The target was an ABM domain-containing protein from Chloroflexota.

Target sequence: MIAVIVKFQVKDEVKKQLANVDVARKHIQKVVEGCRNIPGLREKFFIMDPETYAQGAMLIWESREQFEEYMKSEEYQETVLDICEGDPSVEVYVHTANLIDGVLI

Starting nanobody, numbered sequentially along the chain: QVQLVESGGGLVQAGGSLRLSCAASGSIRNVIAMGWYRQAPGKQRELVATIYALGRIKYADSVKGRFTISRDNAKNTVYLQMNSLKPEDTAVYYCRHLIFQRDRLHPYWGQGTQVTVSS

Co-folded model of the target and the binder:
């Protein structure tokens, strides 16, 4: 399994939209729904900088190849590339272990 | 490494046309986007057009209807057809590929080609 860190700045017009709590909530709901059936996606932790509205995620994938196919997908284009100011940061690591509430898994 | 080679720039009169080409060579694995940027003197580099892996295209508003991006995936080549050129289109045009390799997302840039549109 692999771990992936994705981070990106959002366009100014997106930043303005996400400042509205109802719009931001609907956006997250849509992104979560799009992720439910992505092949090989095991875990996704959504993160955001509350000062800049920079977006990101920490992801666990079954395989590198499934993540590579995801980056070419419409989901990645719509949820990252279309709203990104500049380029996203993407980093891939070998996922070695989880510690959840003091339990090694 | 990835190397980008641009061609097709030059001097053209207003209302004229040019076609830019950019061929990519080297170890190319996961191309996320191919595109064109431009930089006029004293200005910041700006997006002109991008084509994504599945074929979605985006244009800057200033070039919509006049410029057409296309690609040949077999040759790893991206094209920009520029029609109805205006003096404000004068800039250095840069080819850019966004490629995922070595566990990182990398932008690669060409050296740039000058486009000069005379009135």
């Amino acid at each position: 399994m692999i771990a992936v860190i994705v981070k990106f700045q959002v366009k100014d017009e997106v930043k303005k939209q996400l400042a509205n709590v109802d719009v931001a909530r609907k956006h997250i709901q849509k992104v979560v729904e799009g992720c439910r059936n992505i092949p090989g996606l095991r875990e996704k932790f959504f993160i955001m900088d509350p000062e800049t509205y920079a977006q990101g995620a920490m992801l666990i994938w079954e395989s590198r190849e499934q993540f590579e196919e995801y980056m070419k997908s419409e989901e990645y284009q719509e949820t990252v590339l279309d709203i990104c100011e500049g380029d996203p940061s993407v980093e891939v690591y070998v996922h070695t272990a989880n510690l959840i509430d003091g339990v090694l898994i | 490494q990835v190397q980008l080679v641009e061609s097709g720039g030059g001097l053209v009169q207003a209302g004229g046309s040019l076609r830019l080409s950019c061929a990519a060579s080297g170890s190319i694995r996961n191309v996320i986007a191919m595109g064109w940027y431009r930089q006029a003197p004293g200005k910041q580099r700006e997006l002109v057009a991008t084509i994504y892996a599945l074929g979605r295209i985006k244009y800057a508003d200033s070039v919509k209807g006049r410029f057409t991006i296309s690609r040949d995936n077999a040759k790893n080549t991206v094209y920009l057809q520029m029609n109805s050129l205006k003096p404000e289109d004068t800039a250095v045009y840069y080819c850019r590929h966004l490629i995922f390799q070595r566990d990182r997302l990398h932008p690669y840039w060409g050296q740039g080609t000058q486009v000069t549109v005379s009135s």

All structures and binding outcomes here were predicted by computer rather than measured.

The first design combined N30S in CDR1 with K58Y in CDR2, and it was predicted to match the starting nanobody, which remained the incumbent. The binder's Asn30 had rested against the target's Glu68 and Lys72, hydrogen-bonding to the lysine, whereas serine bonded to Glu68. Tyr58 removed a positive charge near the target's Lys11 but found no lasting partner. Small gains and losses may have cancelled out.

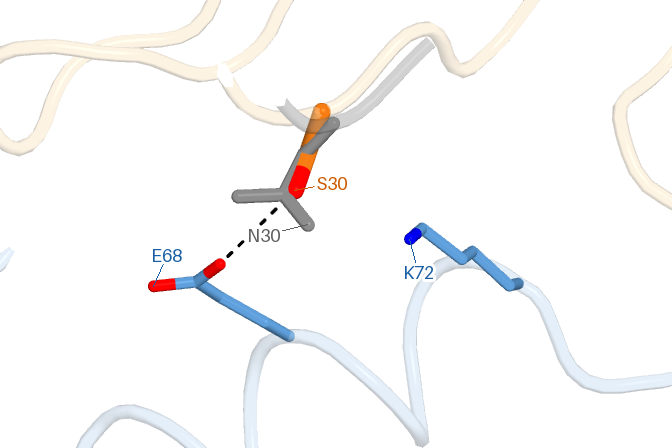
N30S beside the target's Glu68 and Lys72, with the old side chain in gray, the new one in orange and target residues in blue. The close-ups each come from a single predicted structure, whose polar contacts are dashed; the description keeps to bonds found in a majority of the models.

D103M, in CDR3, was expected to impair binding and was dropped. The binder's Asp103 had formed a salt bridge with the target's Arg64 and lain against Val92, to which it was also hydrogen-bonded backbone to backbone. Methionine cannot form that salt bridge, but the variant could not be placed reliably on the target, leaving the cause uncertain.

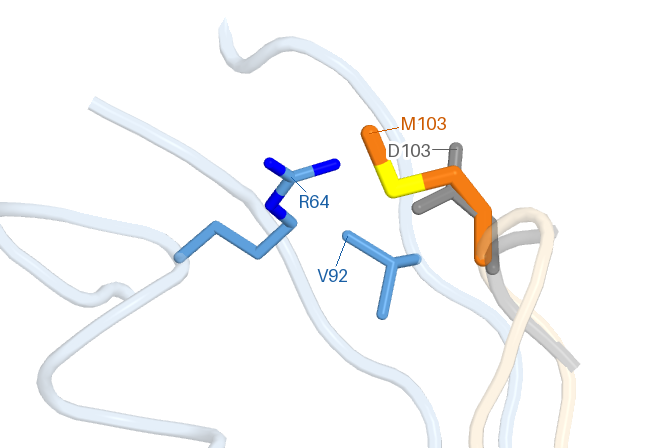
D103M with the target's Arg64 and Val92.

With H106Y, also in CDR3, predicted target engagement improved, and this design became the incumbent. Neither histidine nor tyrosine made a consistent contact with the target, so the contacts did not explain the gain. An indirect effect on the loop's shape was one possibility.

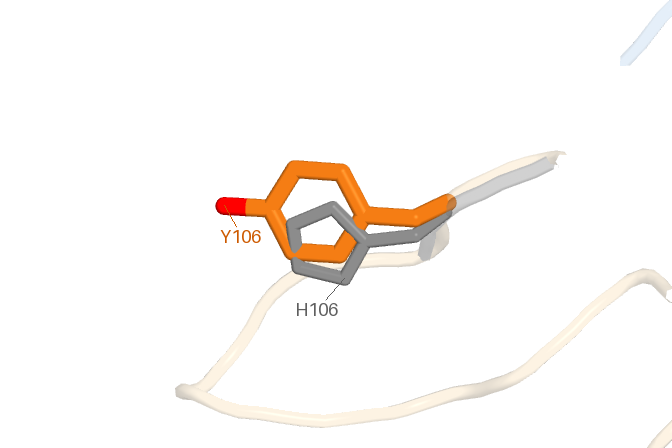
H106Y, with no target residue near enough to be drawn.

For the L98K variant, predicted affinity declined sharply. The binder's Leu98, in CDR3, had only grazed the target's Leu81 and Asp87, and with lysine there was no trustworthy model of the complex. A positive charge near Asp87 might look attractive, but lysine may have been poorly accommodated at a partly nonpolar site.

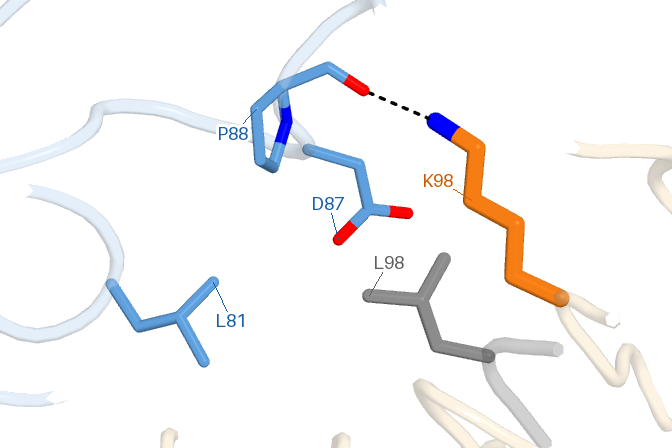
L98K near the target's Leu81, Asp87 and Pro88.

L105F was computed to be strongly unfavorable. The binder's Leu105, further along CDR3, had nestled against the target's Pro88 and Val90, where a loop leads into a strand. Phenylalanine kept the hydrophobic character but yielded no dependable binding arrangement, suggesting that this spot needed a particular shape as well as a greasy side chain.

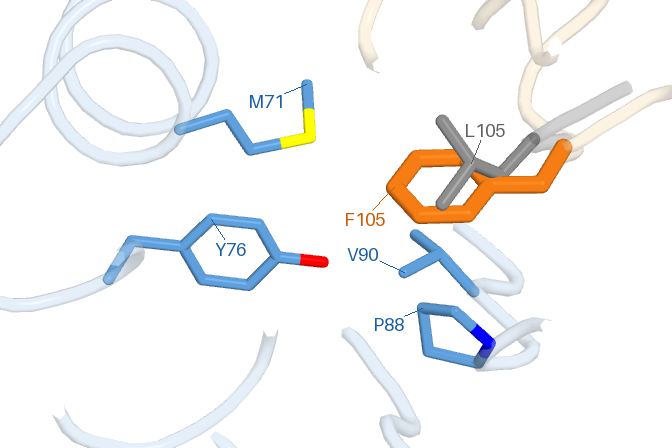
L105F among the target's Met71, Tyr76, Pro88 and Val90.

The pair D103S and L105N was predicted to underperform the incumbent by a wide margin. Serine gave up the charge that paired with the target's Arg64, while asparagine put a polar amide where leucine had covered Pro88 and Val90. The complex could not be modelled with confidence, and the blame could not be divided between the changes.

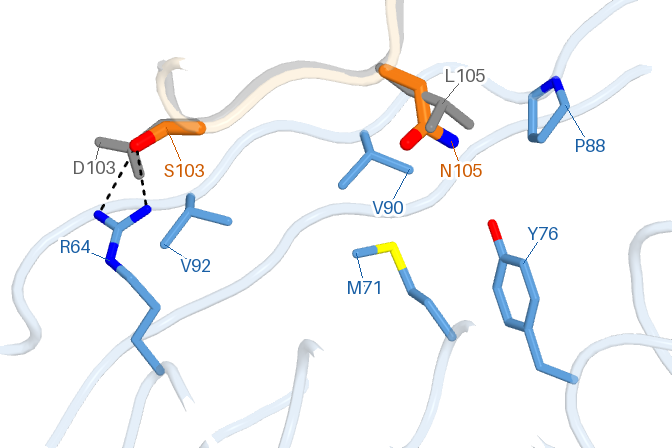
D103S and L105N with the target's Arg64, Met71, Tyr76, Pro88, Val90 and Val92.

D103Y made little difference to predicted binding, and the incumbent stayed. Tyrosine lost the salt bridge to the target's Arg64 but preserved both the backbone hydrogen bond and the packing with Val92. Arg64 found other partners, touching the binder's Phe100 and forming a backbone hydrogen bond with its Arg102. The salt bridge therefore looked dispensable, and its loss alone could not account for the methionine result.

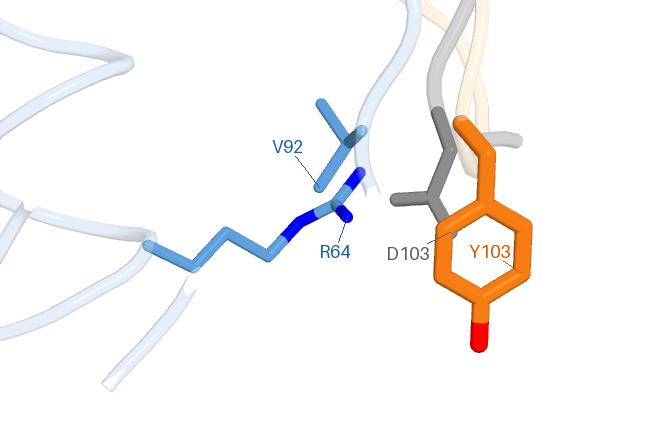
D103Y with the target's Arg64 and Val92.

Under A33E, in CDR1, modelled engagement was comparable to the incumbent's, and the change was not kept. The binder's Ala33 had no regular target contact, and glutamate merely brushed the target's Leu81, a nonpolar residue with little to offer a carboxylate. The binder's Tyr52 gained a hydrogen bond to the target's Asp82, with no evident net benefit.

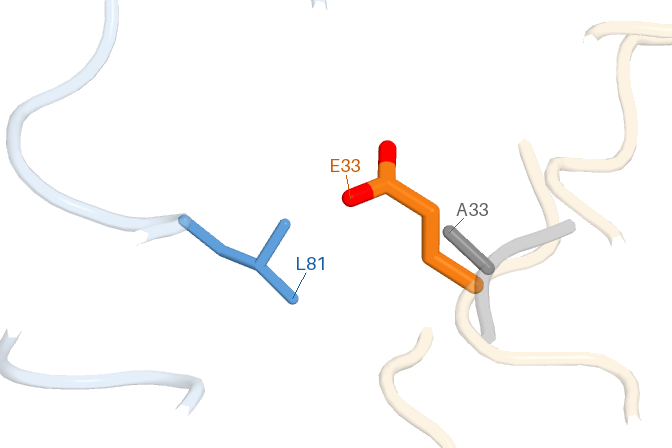
A33E beside the target's Leu81.

For R104Y, in CDR3, the expected affinity fell steeply. The binder's Arg104 had lain against Glu91 on the target's strand, and tyrosine left the nanobody without a credible placement. Although no salt bridge was seen, a flexible, positively charged side chain plausibly suited this acidic neighbor better than a rigid ring.

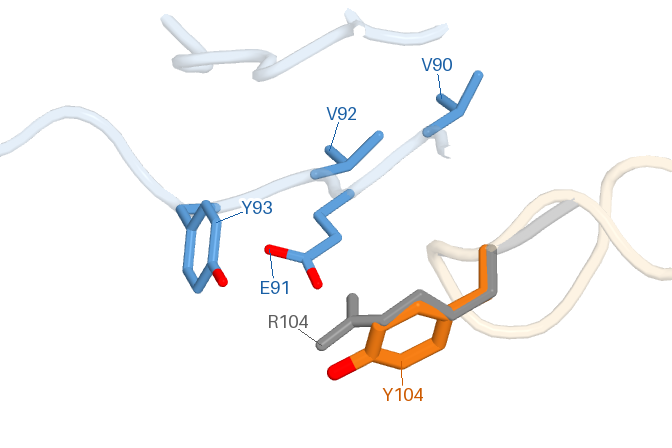
R104Y along the target's Val90, Glu91, Val92 and Tyr93.

F100R came out as highly unfavorable in the prediction. The binder's Phe100, in CDR3, had sat between a target helix and strand, touching Phe67, Glu68, Met71, Val90 and Val92. Arginine produced no reliable complex. Despite the nearby glutamate, this patch was mostly hydrophobic, and burying a charge in place of an aromatic ring was likely costly.

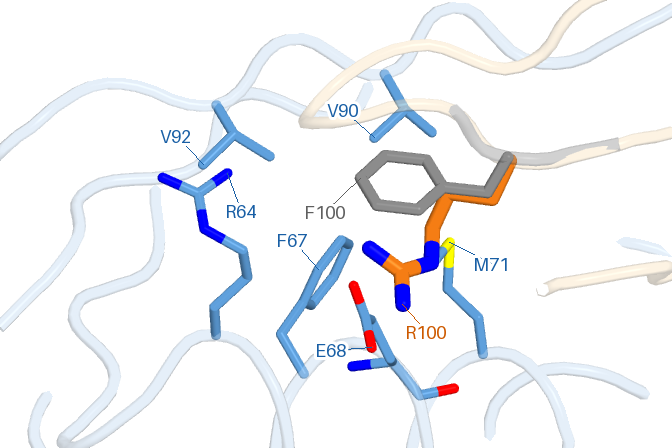
F100R laid onto the earlier design's pose, with the target's Arg64, Phe67, Glu68, Met71, Val90 and Val92.

L54A, in CDR2, was predicted to outperform the incumbent by a large margin, and it took over, carrying H106Y with it. Alanine touched the target's Ser73 and Glu74 just as leucine had. Meanwhile the binder's Arg56 gained a backbone hydrogen bond with the target's Gln77 and packing against Asp82, and its Arg29 formed a salt bridge with Glu68. Trimming a bulky side chain may have let the loop settle better against this polar surface.

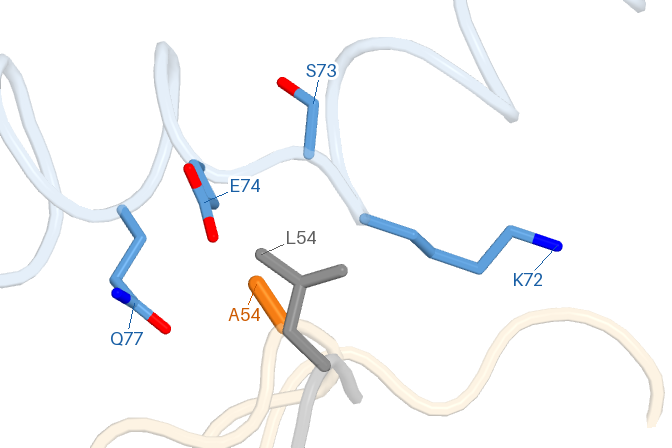
L54A with the target's Lys72, Ser73, Glu74 and Gln77.

A33T together with D103G left modelled binding about where it was, so neither was adopted here. Threonine reached the target's Leu81, which alanine had not. Glycine surrendered the Arg64 salt bridge and the packing on Val92 but kept the backbone hydrogen bond, and the binder's Phe100 picked up contact with Arg64.

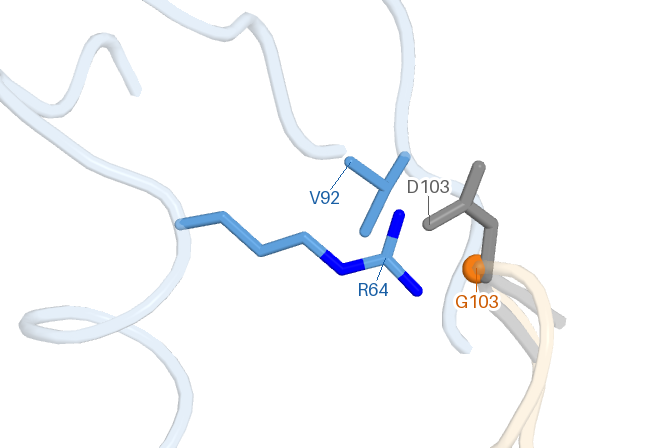
D103G, one of this design's changes, with the target's Arg64 and Val92.

With D103G alone, predicted engagement was again comparable to that of the incumbent, which stood. The backbone bond to the target's Val92 survived and the binder's Phe100 again met Arg64. Elsewhere, the binder's Ala54 gained contact with Gln77, while its Arg29 lost the bridge to Glu68. Since both glycine and tyrosine were tolerated, the main chain at 103 seemed to matter more than the side chain.

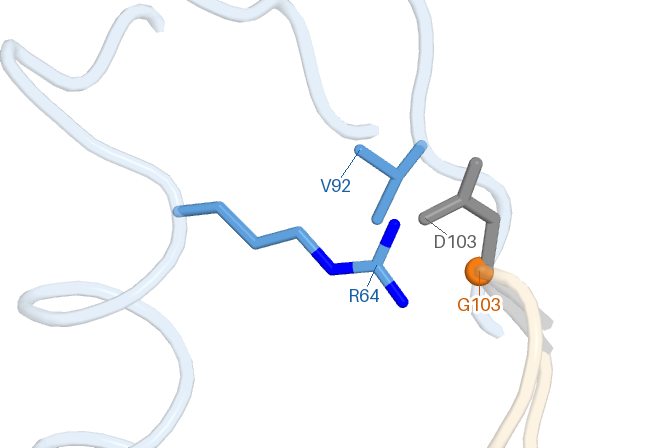
D103G on its own, with the target's Arg64 and Val92.

For the Y52I variant, in CDR2, computed affinity dropped substantially. The binder's Tyr52 had packed against Gln77 and Leu81 on a target helix and hydrogen-bonded to the backbone of Leu81. Isoleucine, shorter and without a hydroxyl, touched Glu74 and Gln77 instead. The binder's Ile32 also shifted from Leu81 to Tyr76, and its Arg56 lost the backbone bond with Gln77, suggesting that the tyrosine had helped seat its neighbors.

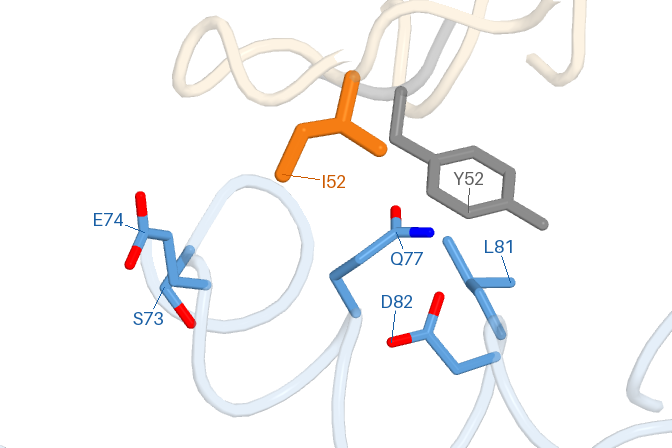
Y52I with the target's Ser73, Glu74, Gln77, Leu81 and Asp82.

A53P in CDR2, paired with L98F in CDR3, was predicted to be very unfavorable. Proline kept alanine's contact with the target's Lys72, and phenylalanine added Pro88 to leucine's contact with Asp87. However, the binder's Ala54 lost touch with Ser73, and its Arg56 lost the backbone bond with Gln77. Proline might have distorted CDR2 or phenylalanine crowded CDR3, but neither change was tested alone.

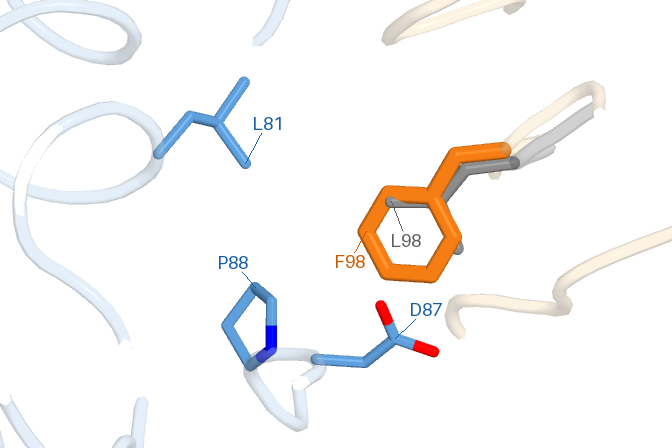
L98F, one of this design's changes, near the target's Leu81, Asp87 and Pro88.

L105V underperformed the incumbent in the prediction. Valine still touched the target's Val90 but no longer reached Pro88, and the salt bridge from the binder's Arg29 to Glu68 disappeared too. With both a smaller and a larger hydrophobic residue faring worse, leucine appeared well sized for this site.

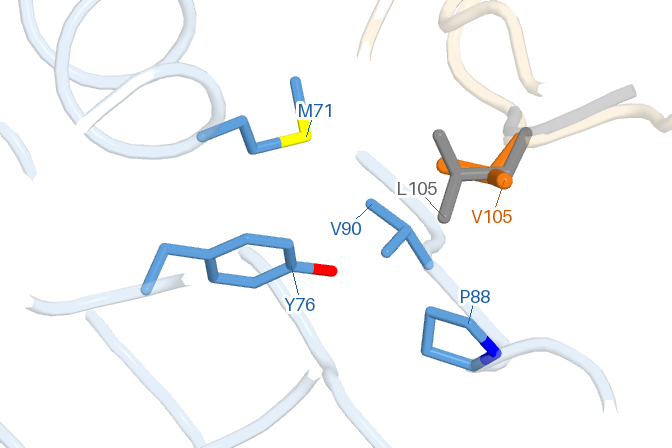
L105V among the target's Met71, Tyr76, Pro88 and Val90.

A33T combined with K58N was predicted to improve binding, and both changes were kept. Thr33 lightly touched the target's Leu81. The binder's Lys58 had bridged to the target's Asp82 but also sat near the like-charged Lys11, and asparagine shed both interactions. The binder's Ala54 gained contact with Gln77, while its Arg56 lost a salt bridge to Glu78. Relief of repulsion may have helped, although the earlier design containing K58Y had removed that charge without a net gain. Neither change could be credited individually.

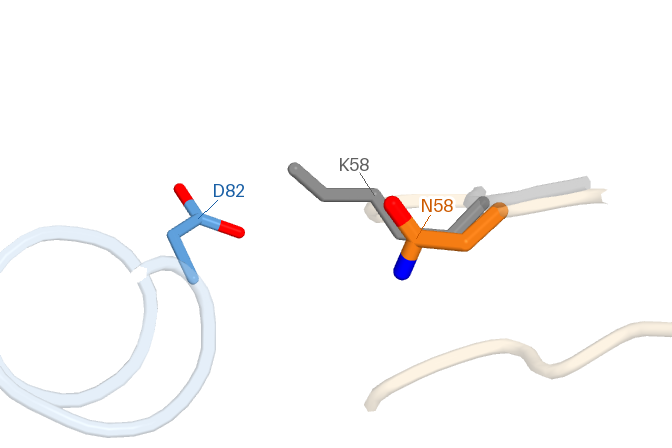
K58N, one of this design's changes, near the target's Asp82.

This was the best design overall. It carried A33T, L54A, K58N and H106Y, had a confidently modelled interface, and was predicted to bind far better than the starting nanobody.

Final sequence: QVQLVESGGGLVQAGGSLRLSCAASGSIRNVITMGWYRQAPGKQRELVATIYAAGRINYADSVKGRFTISRDNAKNTVYLQMNSLKPEDTAVYYCRHLIFQRDRLYPYWGQGTQVTVSS

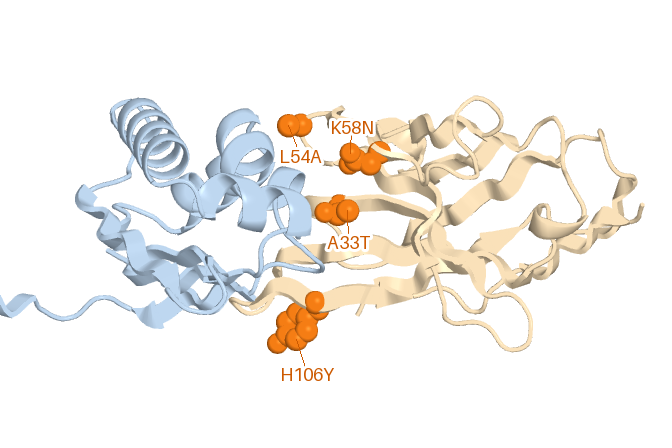
The final complex, with the target in pale blue, the binder in pale orange and side chains that differ from the start as orange spheres.

Against this target, the predictions favored a CDR3 with aromatic Phe100 on the hydrophobic patch around the target's Phe67, Met71, Val90 and Val92, and Leu105 spanning Pro88 and Val90. They favored Arg104 beside the target's Glu91 and leucine over lysine at 98. At binder position 103, aspartate, tyrosine and glycine all kept the backbone bond to Val92, while methionine fared worse for unclear reasons. Tyrosine was preferred to histidine at 106 without any steady contact.

In CDR2, the predictions favored Tyr52, with its ring and hydroxyl against the target's Gln77 and Leu81, and a small side chain at 54 beside Ser73 and Glu74. The best design also paired the binder's Arg56 and Arg96 with the target's Asp82 and Asp87, though neither arginine was varied, and Thr33 and Asn58 earned support only as a pair. The changes to avoid, by these predictions, were a positive charge at 98 or 100, resizing Leu105, swapping Arg104 for tyrosine, losing the tyrosine at 52, and combining Pro53 with Phe98.